The target is a Spo0E family sporulation regulatory protein-aspartic acid phosphatase from Bacillaceae.

Target sequence: MGLQKKDDLEMVSKEILNLRNLMYMAKDRAGNMVDPMVIEISQLLDAKLNQHHELIELYKVEKRRNGYG

Starting nanobody, numbered sequentially along the chain: QVQLQESGGGLVQAGGSLRLSCAASGNISSYFFVGWYRQAPGKEREFVASIILDGITNYADSVKGRFTISRDNAKNTVYLQMNSLKPEDTAVYYCAVGSDFDEFYGSNPGYWGQGTQVTVSS

Co-folded model of the target and the binder:
Amino acid sequence: MGLQKKDDLEMVSKEILNLRNLMYMAKDRAGNMVDPMVIEISQLLDAKLNQHHELIELYKVEKRRNGYG
Amino acid sequence: QVQLQESGGGLVQAGGSLRLSCAASGNISSYFFVGWYRQAPGKEREFVASIILDGITNYADSVKGRFTISRDNAKNTVYLQMNSLKPEDTAVYYCAVGSDFDEFYGSNPGYWGQGTQVTVSS
Repeated sequence: MGLQKKDDLEMVSKEILNLRNLMYMAKDRAGNMVDPMVIEISQLLDAKLNQHHELIELYKVEKRRNGYG
Repeated sequence: QVQLQESGGGLVQAGGSLRLSCAASGNISSYFFVGWYRQAPGKEREFVASIILDGITNYADSVKGRFTISRDNAKNTVYLQMNSLKPEDTAVYYCAVGSDFDEFYGSNPGYWGQGTQVTVSS
């Protein structure tokens, strides 16, 4: 895996952590009410988790090509 | 280090509008959290608004519906449009950035500017 892909993995992982913390704050503020912000964060978090999975799969494929492991 | 320069403050009548700008010396899009805080005399600095990298916005209840945060990554600038201003909005407004949730929302903030004064007269 190239340096850029590893940096992308680290960045997306950090984004996921930030979104989880933001979601907890938004949920705590909203209480039991349905909150559009919580919904938006949840949708973005799902997208980032999918992106993270794709980057991990690309890393596995690139490492097999480069490492012959 | 990023340097932040706020502008657009001033004196305005109640019910009026102002647009604040924050220009960054560094790449503002490298920060996950970007937003605004304010501090009135004798009060603690309080959260006003934030925008995260994909455009999700968060507002304090006291400004919801009246203030709009936006950013222009090409201009490396963040804006706060303030409408229907009230005397209670009188404060120094600070642009702020953070890479992590605790850095931005915690009591030990990352980076913010020198501030711009907003005064709303009744």

Every structure and every statement about binding here comes from a prediction, not a measurement.

## Mutant 1

With D54G and F101I, computed binding goes down sharply. In the starting design, the binder's Asp54 in CDR2 lies against target Leu44. Its Phe101 in CDR3 rests on target Asn21, Leu22 and Met25 and makes a backbone hydrogen bond to Asn18. The mutant cannot be placed reliably, perhaps because isoleucine covers less of this helical surface than a flat ring. The starting design remains the parent sequence.

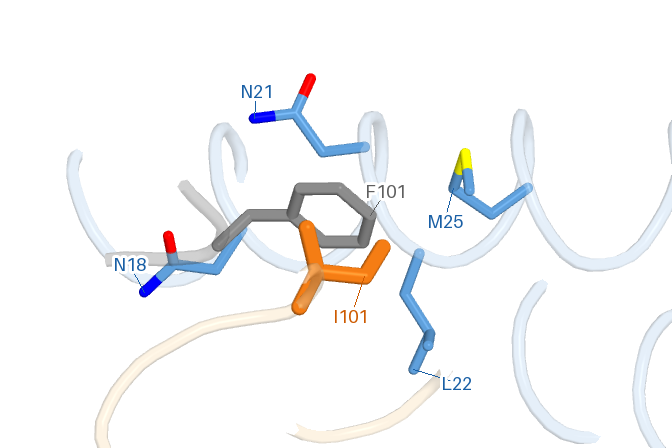
F101I beside target Asn18, Asn21, Leu22 and Met25, with the old side chain gray, the new one orange and target residues blue. These views use one predicted model apiece and draw its polar contacts as dashes; only those that persist from model to model count as bonds in the text.

## Mutant 2

D54G paired with D102E ranks higher and becomes the parent sequence. Gly54 only grazes target Leu44, and CDR3 position 102 has no lasting contact with either side chain. Removing a charge from beside a leucine may help, though the two mutations are not separated. Since D54G is tolerated here, F101I is the likelier cause of the previous loss.

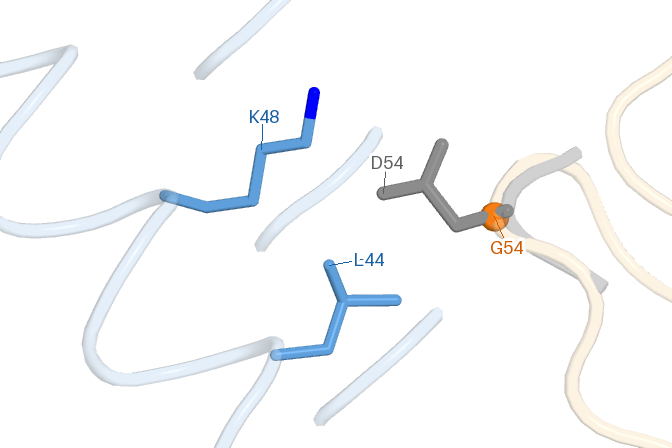
D54G near target Leu44 and Lys48.

## Mutant 3

L53I with S99N is less likely to bind, by the model, and is set aside. In CDR2, Leu53 brushes target Glu15 and Leu44, whereas Ile53 settles against Leu19. In CDR3, Asn99 loses the backbone hydrogen bond that Ser99 makes to target Asn18.

The binder's Ile56 gains target Met37, and its Phe104 gains Leu22 and Met25. However, its CDR1 residues lose ground: Phe32 leaves target Glu15 and Leu19, and Phe33 leaves Asn18. The losses apparently outweigh the gains.

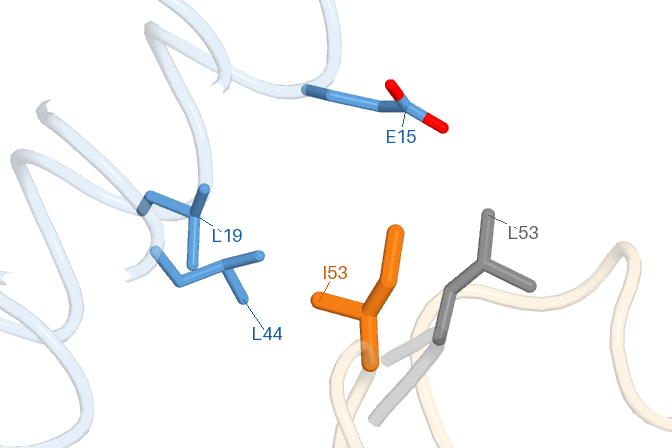
L53I among target Glu15, Leu19 and Leu44.

## Mutant 4

Y59L and F101M together rank far lower, so the parent sequence stays. The binder's Tyr59 in CDR2 only skims target Arg29, making Phe101 the more probable loss. Methionine is hydrophobic but flexible, and may not reproduce the ring's fit over target Leu22 and Met25. No dependable pose emerges to check this.

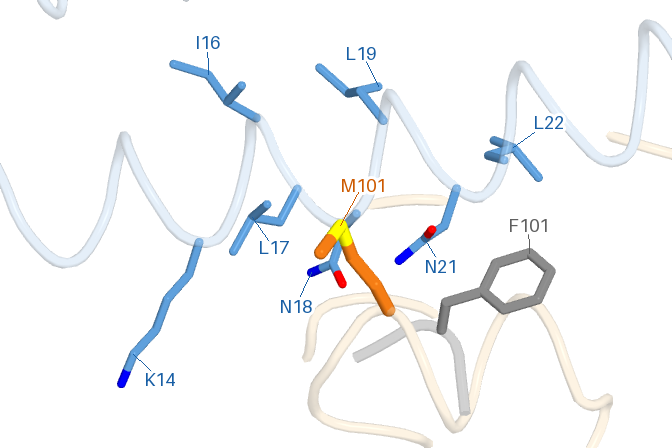
F101M laid onto the parent's pose, near target Asn18, Leu19, Asn21 and Leu22.

## Mutant 5

For F33P, D100N and N108R, computed binding falls steeply, and none is kept. The binder's Phe33 lies against target Asn18. In CDR3, Asp100, which pairs with target Lys14 in the starting design, now only brushes Asn18, and Asn108 has no regular contact. The mutant's placement is uncertain. Proline removes a ring and restricts the backbone, so it could distort CDR1.

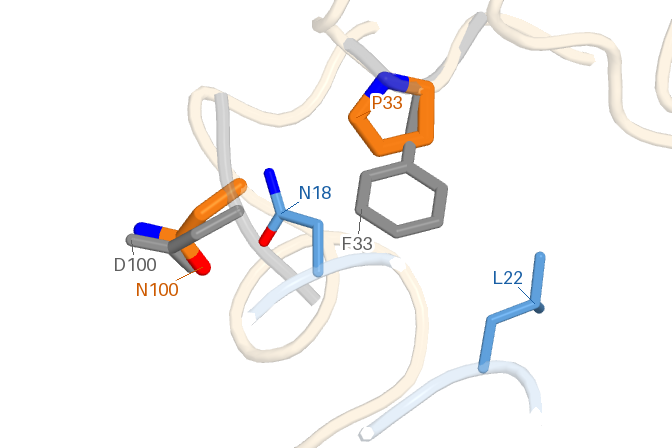
F33P and D100N laid onto the parent's pose, near target Asn18 and Leu22.

## Mutant 6

D100H with F101N is much less likely to bind, by the model, and is dropped. No reliable complex is predicted. The binder gives up little direct contact at Asp100, but a small polar asparagine is probably a poor substitute for Phe101 over the greasy side chains of target Leu22 and Met25.

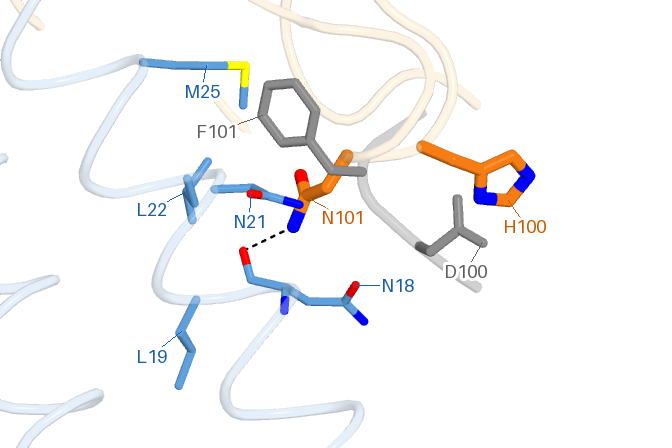
F101N and D100H near target Asn18, Leu19, Asn21, Leu22 and Met25.

## Mutant 7

Combining F32W and Y105D sends computed binding far down, leaving the parent sequence in place. The binder's Phe32 sits against target Glu15, Asn18 and Leu19, while Tyr105 in CDR3 covers Leu22 and Met25. Tryptophan may crowd the first site, and aspartate would bring a charge to the hydrophobic second. Either could explain why the model finds no settled pose.

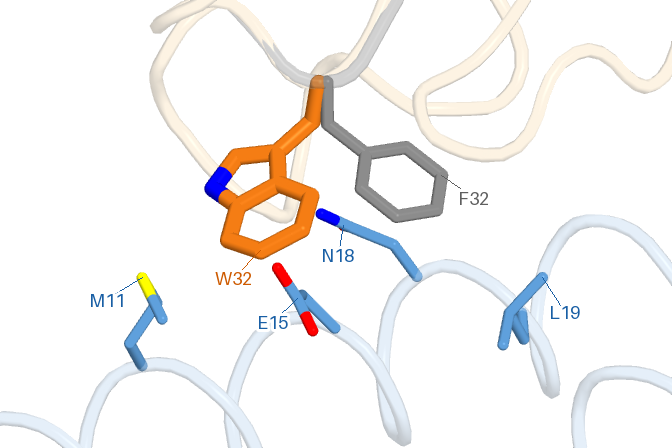
F32W laid onto the parent's pose, near target Met11, Glu15, Asn18 and Leu19.

## Mutant 8

The mutant carrying I52R, D100A and F101L ranks far lower and is discarded. The binder's Ile52 in CDR2 and Phe101 both contact target Leu22, so this patch is offered a long charged side chain and loses an aromatic ring at once. These seem costlier than trimming the peripheral Asp100, but the new pose is too uncertain to tell.

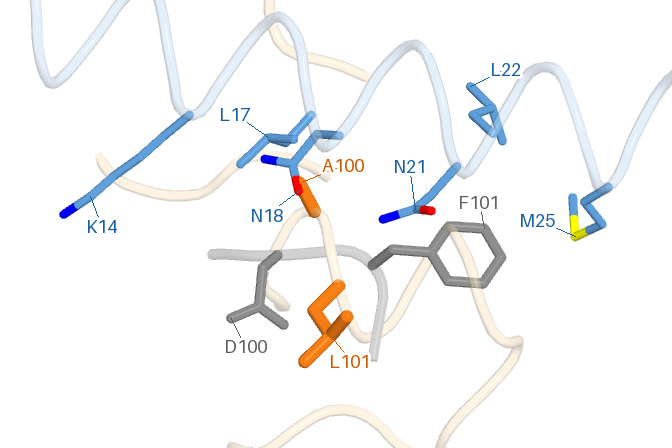
F101L and D100A laid onto the parent's pose, near target Lys14, Asn18, Asn21, Leu22 and Met25.

## Mutant 9

With G55R and G106S, computed binding goes up, and both enter the parent sequence. In CDR2, Gly55 has no lasting contact, but Arg55 lies against target Leu44, plausibly through the hydrocarbon part of its side chain. Position 106 in CDR3 makes no consistent contact before or after.

The pose also shifts. The binder's Leu53 now engages target Glu15, Leu19 and Leu44, while Phe32 leaves Glu15 and Leu19, and Phe33 leaves Asn18. Mutant 3 loses the same CDR1 contacts, so they appear expendable when CDR2 takes up enough of the surface.

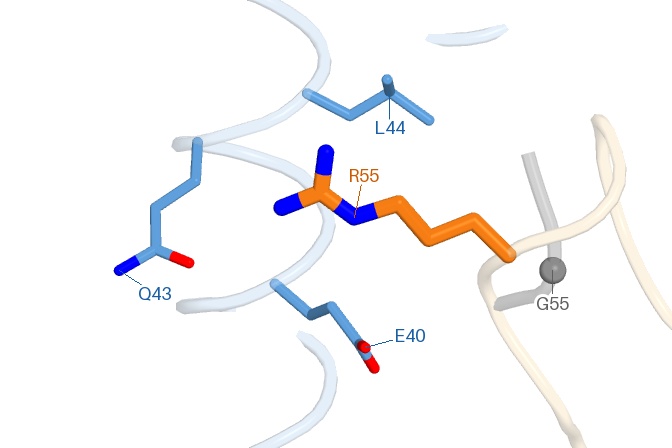
G55R near target Glu40, Gln43 and Leu44.

## Mutant 10

I52L plus D100N ranks lower and is not carried forward. The binder's Leu52 meets target Leu22 as Ile52 does, and Asn100 grazes Asn18 as Asp100 does, so the contacts do not explain the decline. D100N still allows a pose here, which hints that another mutation upsets mutant 5.

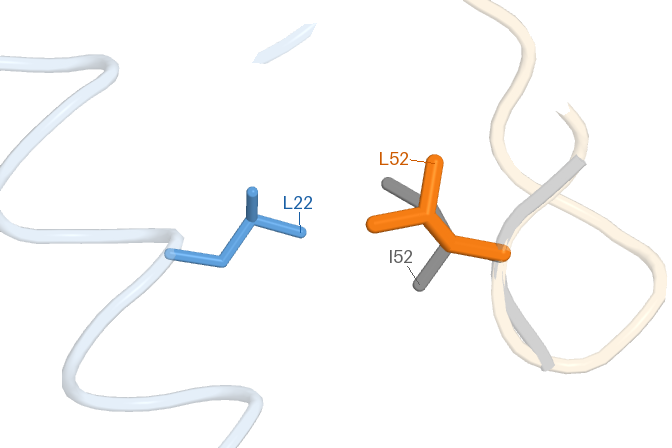
I52L beside target Leu22.

## Mutant 11

N58L with F101L is far less likely to bind, by the model, and the parent sequence is unchanged. The binder's Asn58 in CDR2, initially hydrogen-bonded to target Arg29, has no regular contact by this stage. Suspicion therefore falls on leucine replacing the Phe101 ring over target Asn21, Leu22 and Met25. As in mutant 8, no trustworthy pose results.

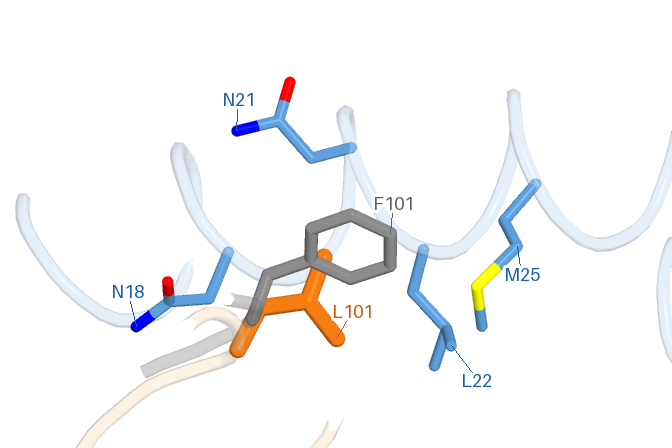
F101L beside target Asn18, Asn21, Leu22 and Met25.

## Mutant 12

Computed binding drops heavily with I52M, I56H and S99Y, so all are left behind. The binder's Ile56 in CDR2 nestles among target Met37, Glu40, Ile41 and Leu44, a largely hydrophobic patch that may suit polar histidine poorly. Ile52's fit against target Leu22 is also at stake, whereas Ser99 now only skims Asn18. The mutant has no reliable placement, and the cause stays open.

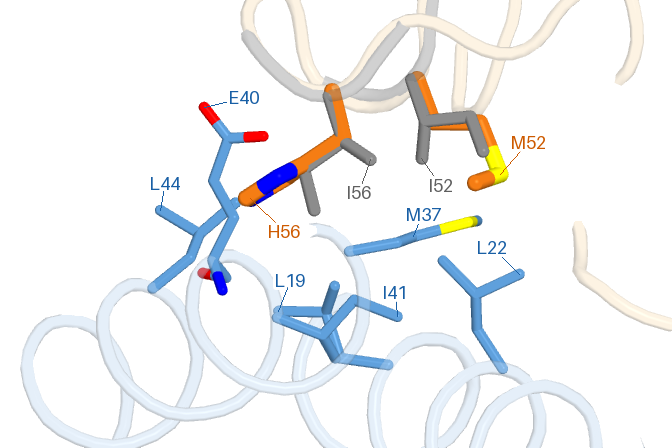
I56H and I52M laid onto the parent's pose, near target Leu19, Leu22, Met37, Glu40, Ile41 and Leu44.

## Mutant 13

L53M, N58D and N108R make a mutant that is more likely to bind, by the model, and it becomes the parent sequence. The binder's Met53 keeps leucine's contacts with target Glu15, Leu19 and Leu44, and Arg108 has no steady partner. Asp58, unlike the asparagine it replaces, forms a salt bridge with target Arg29 and leans on Met37. This charge pairing is the most plausible source of the gain, although it is not tested alone.

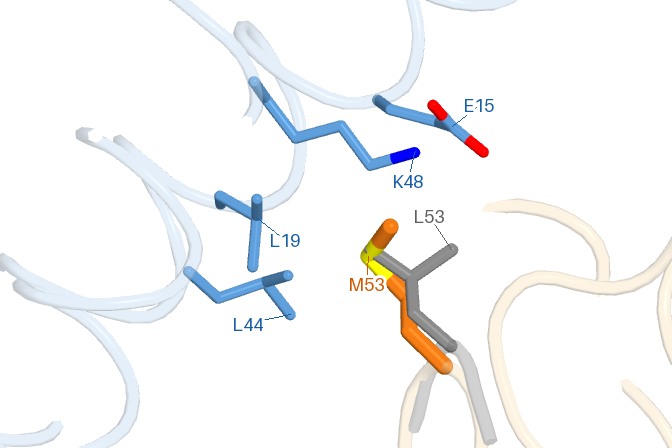
L53M among target Glu15, Leu19, Leu44 and Lys48.

## Mutant 14

F32L with D58R ranks far lower and is not adopted. The model cannot settle on a pose. Arginine at binder position 58 removes the salt bridge and would face target Arg29 with a like charge. Leucine may also leave a gap where the binder's Phe32 now meets target Asn18 and Leu22.

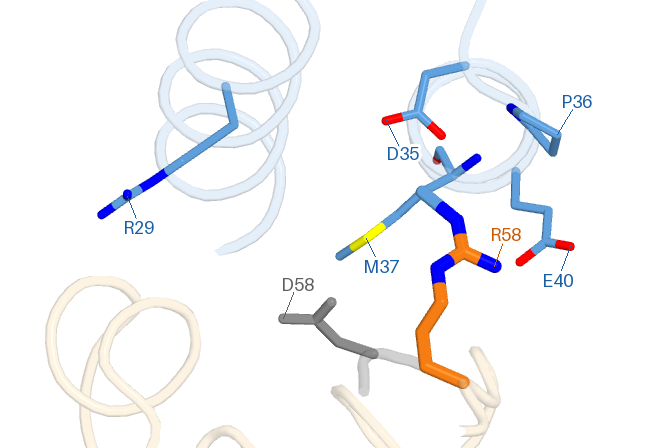
D58R near target Arg29, Asp35, Pro36, Met37 and Glu40.

## Mutant 15

With S99Y and F101G, computed binding goes down a long way, and the parent sequence stands. The binder's Tyr99 gains a backbone hydrogen bond to target Asn18, but Gly101 loses its own and only grazes Leu22 and Met25. The binder's Phe104 also leaves target Met25. Added contacts from its Ile56 to Leu44 and Tyr105 to Leu22 do not seem to compensate for the missing ring.

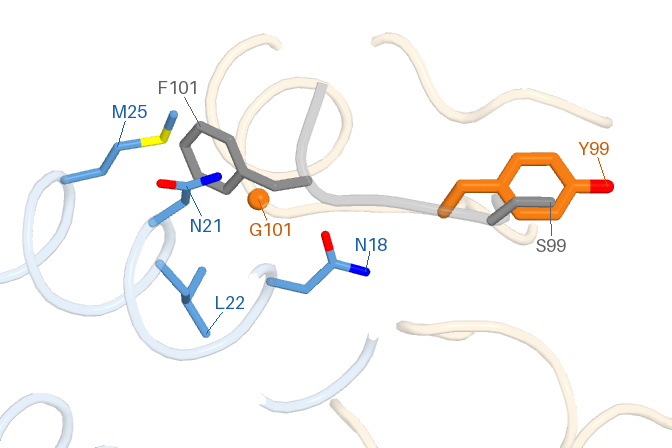
F101G and S99Y near target Asn18, Asn21, Leu22 and Met25.

## Mutant 16

D58Q with F101N is much less likely to bind, by the model, and is set aside. The binder's neutral Gln58 keeps target Met37 but loses the salt bridge to Arg29. Asn101 still reaches target Asn21 and Leu22 but gives up Asn18 and Met25. The binder's Tyr105 gains Leu22, while Phe104 loses Met25. Both the charge pair and the aromatic cover are gone, and each probably contributes.

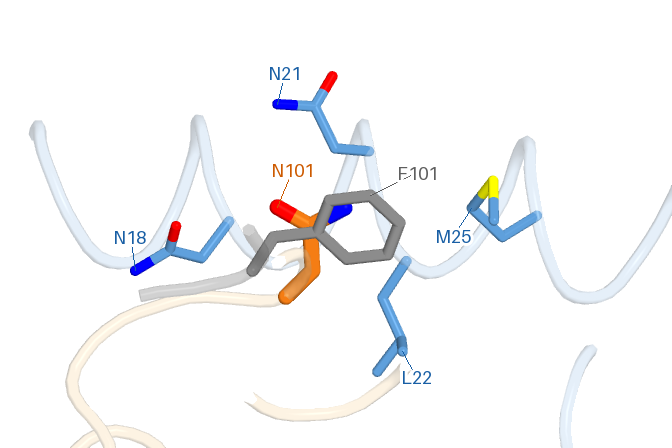
F101N beside target Asn18, Asn21, Leu22 and Met25.

## What the predictions favor

The best design is mutant 13, which ranks far higher than the start and has a confidently predicted interface. It carries L53M, D54G, G55R, N58D, D102E, G106S and N108R.

Final sequence: QVQLQESGGGLVQAGGSLRLSCAASGNISSYFFVGWYRQAPGKEREFVASIIMGRITDYADSVKGRFTISRDNAKNTVYLQMNSLKPEDTAVYYCAVGSDFEEFYSSRPGYWGQGTQVTVSS

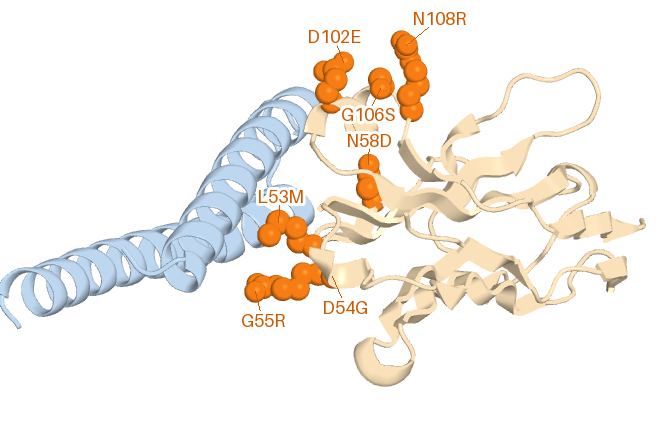
The final complex, with the target pale blue, the binder pale orange and side chains that differ from the start as orange spheres.

The predictions favor aromatic cover for the target's helical patch at Asn18, Asn21, Leu22 and Met25. The binder's Phe101 is central, supported by Phe32, Phe104, Tyr105 and the aliphatic Ile52. Every mutant that replaces Phe101, even with another hydrophobic residue, ranks far lower, though each carries other mutations too.

In CDR2, they favor hydrophobic side chains: Met53 against target Glu15, Leu19 and Leu44, and Ile56 against Met37, Glu40 and Ile41. An acid at binder position 58 complements target Arg29. Gly54 and Arg55 each arrive in a higher-ranking mutant, as do the changes at 102, 106 and 108, whose value the contacts leave unexplained.

The changes to avoid, by the model, are losing the ring at binder position 101, putting charged or polar side chains at 52, 56 or 105, and facing target Arg29 with a positive charge.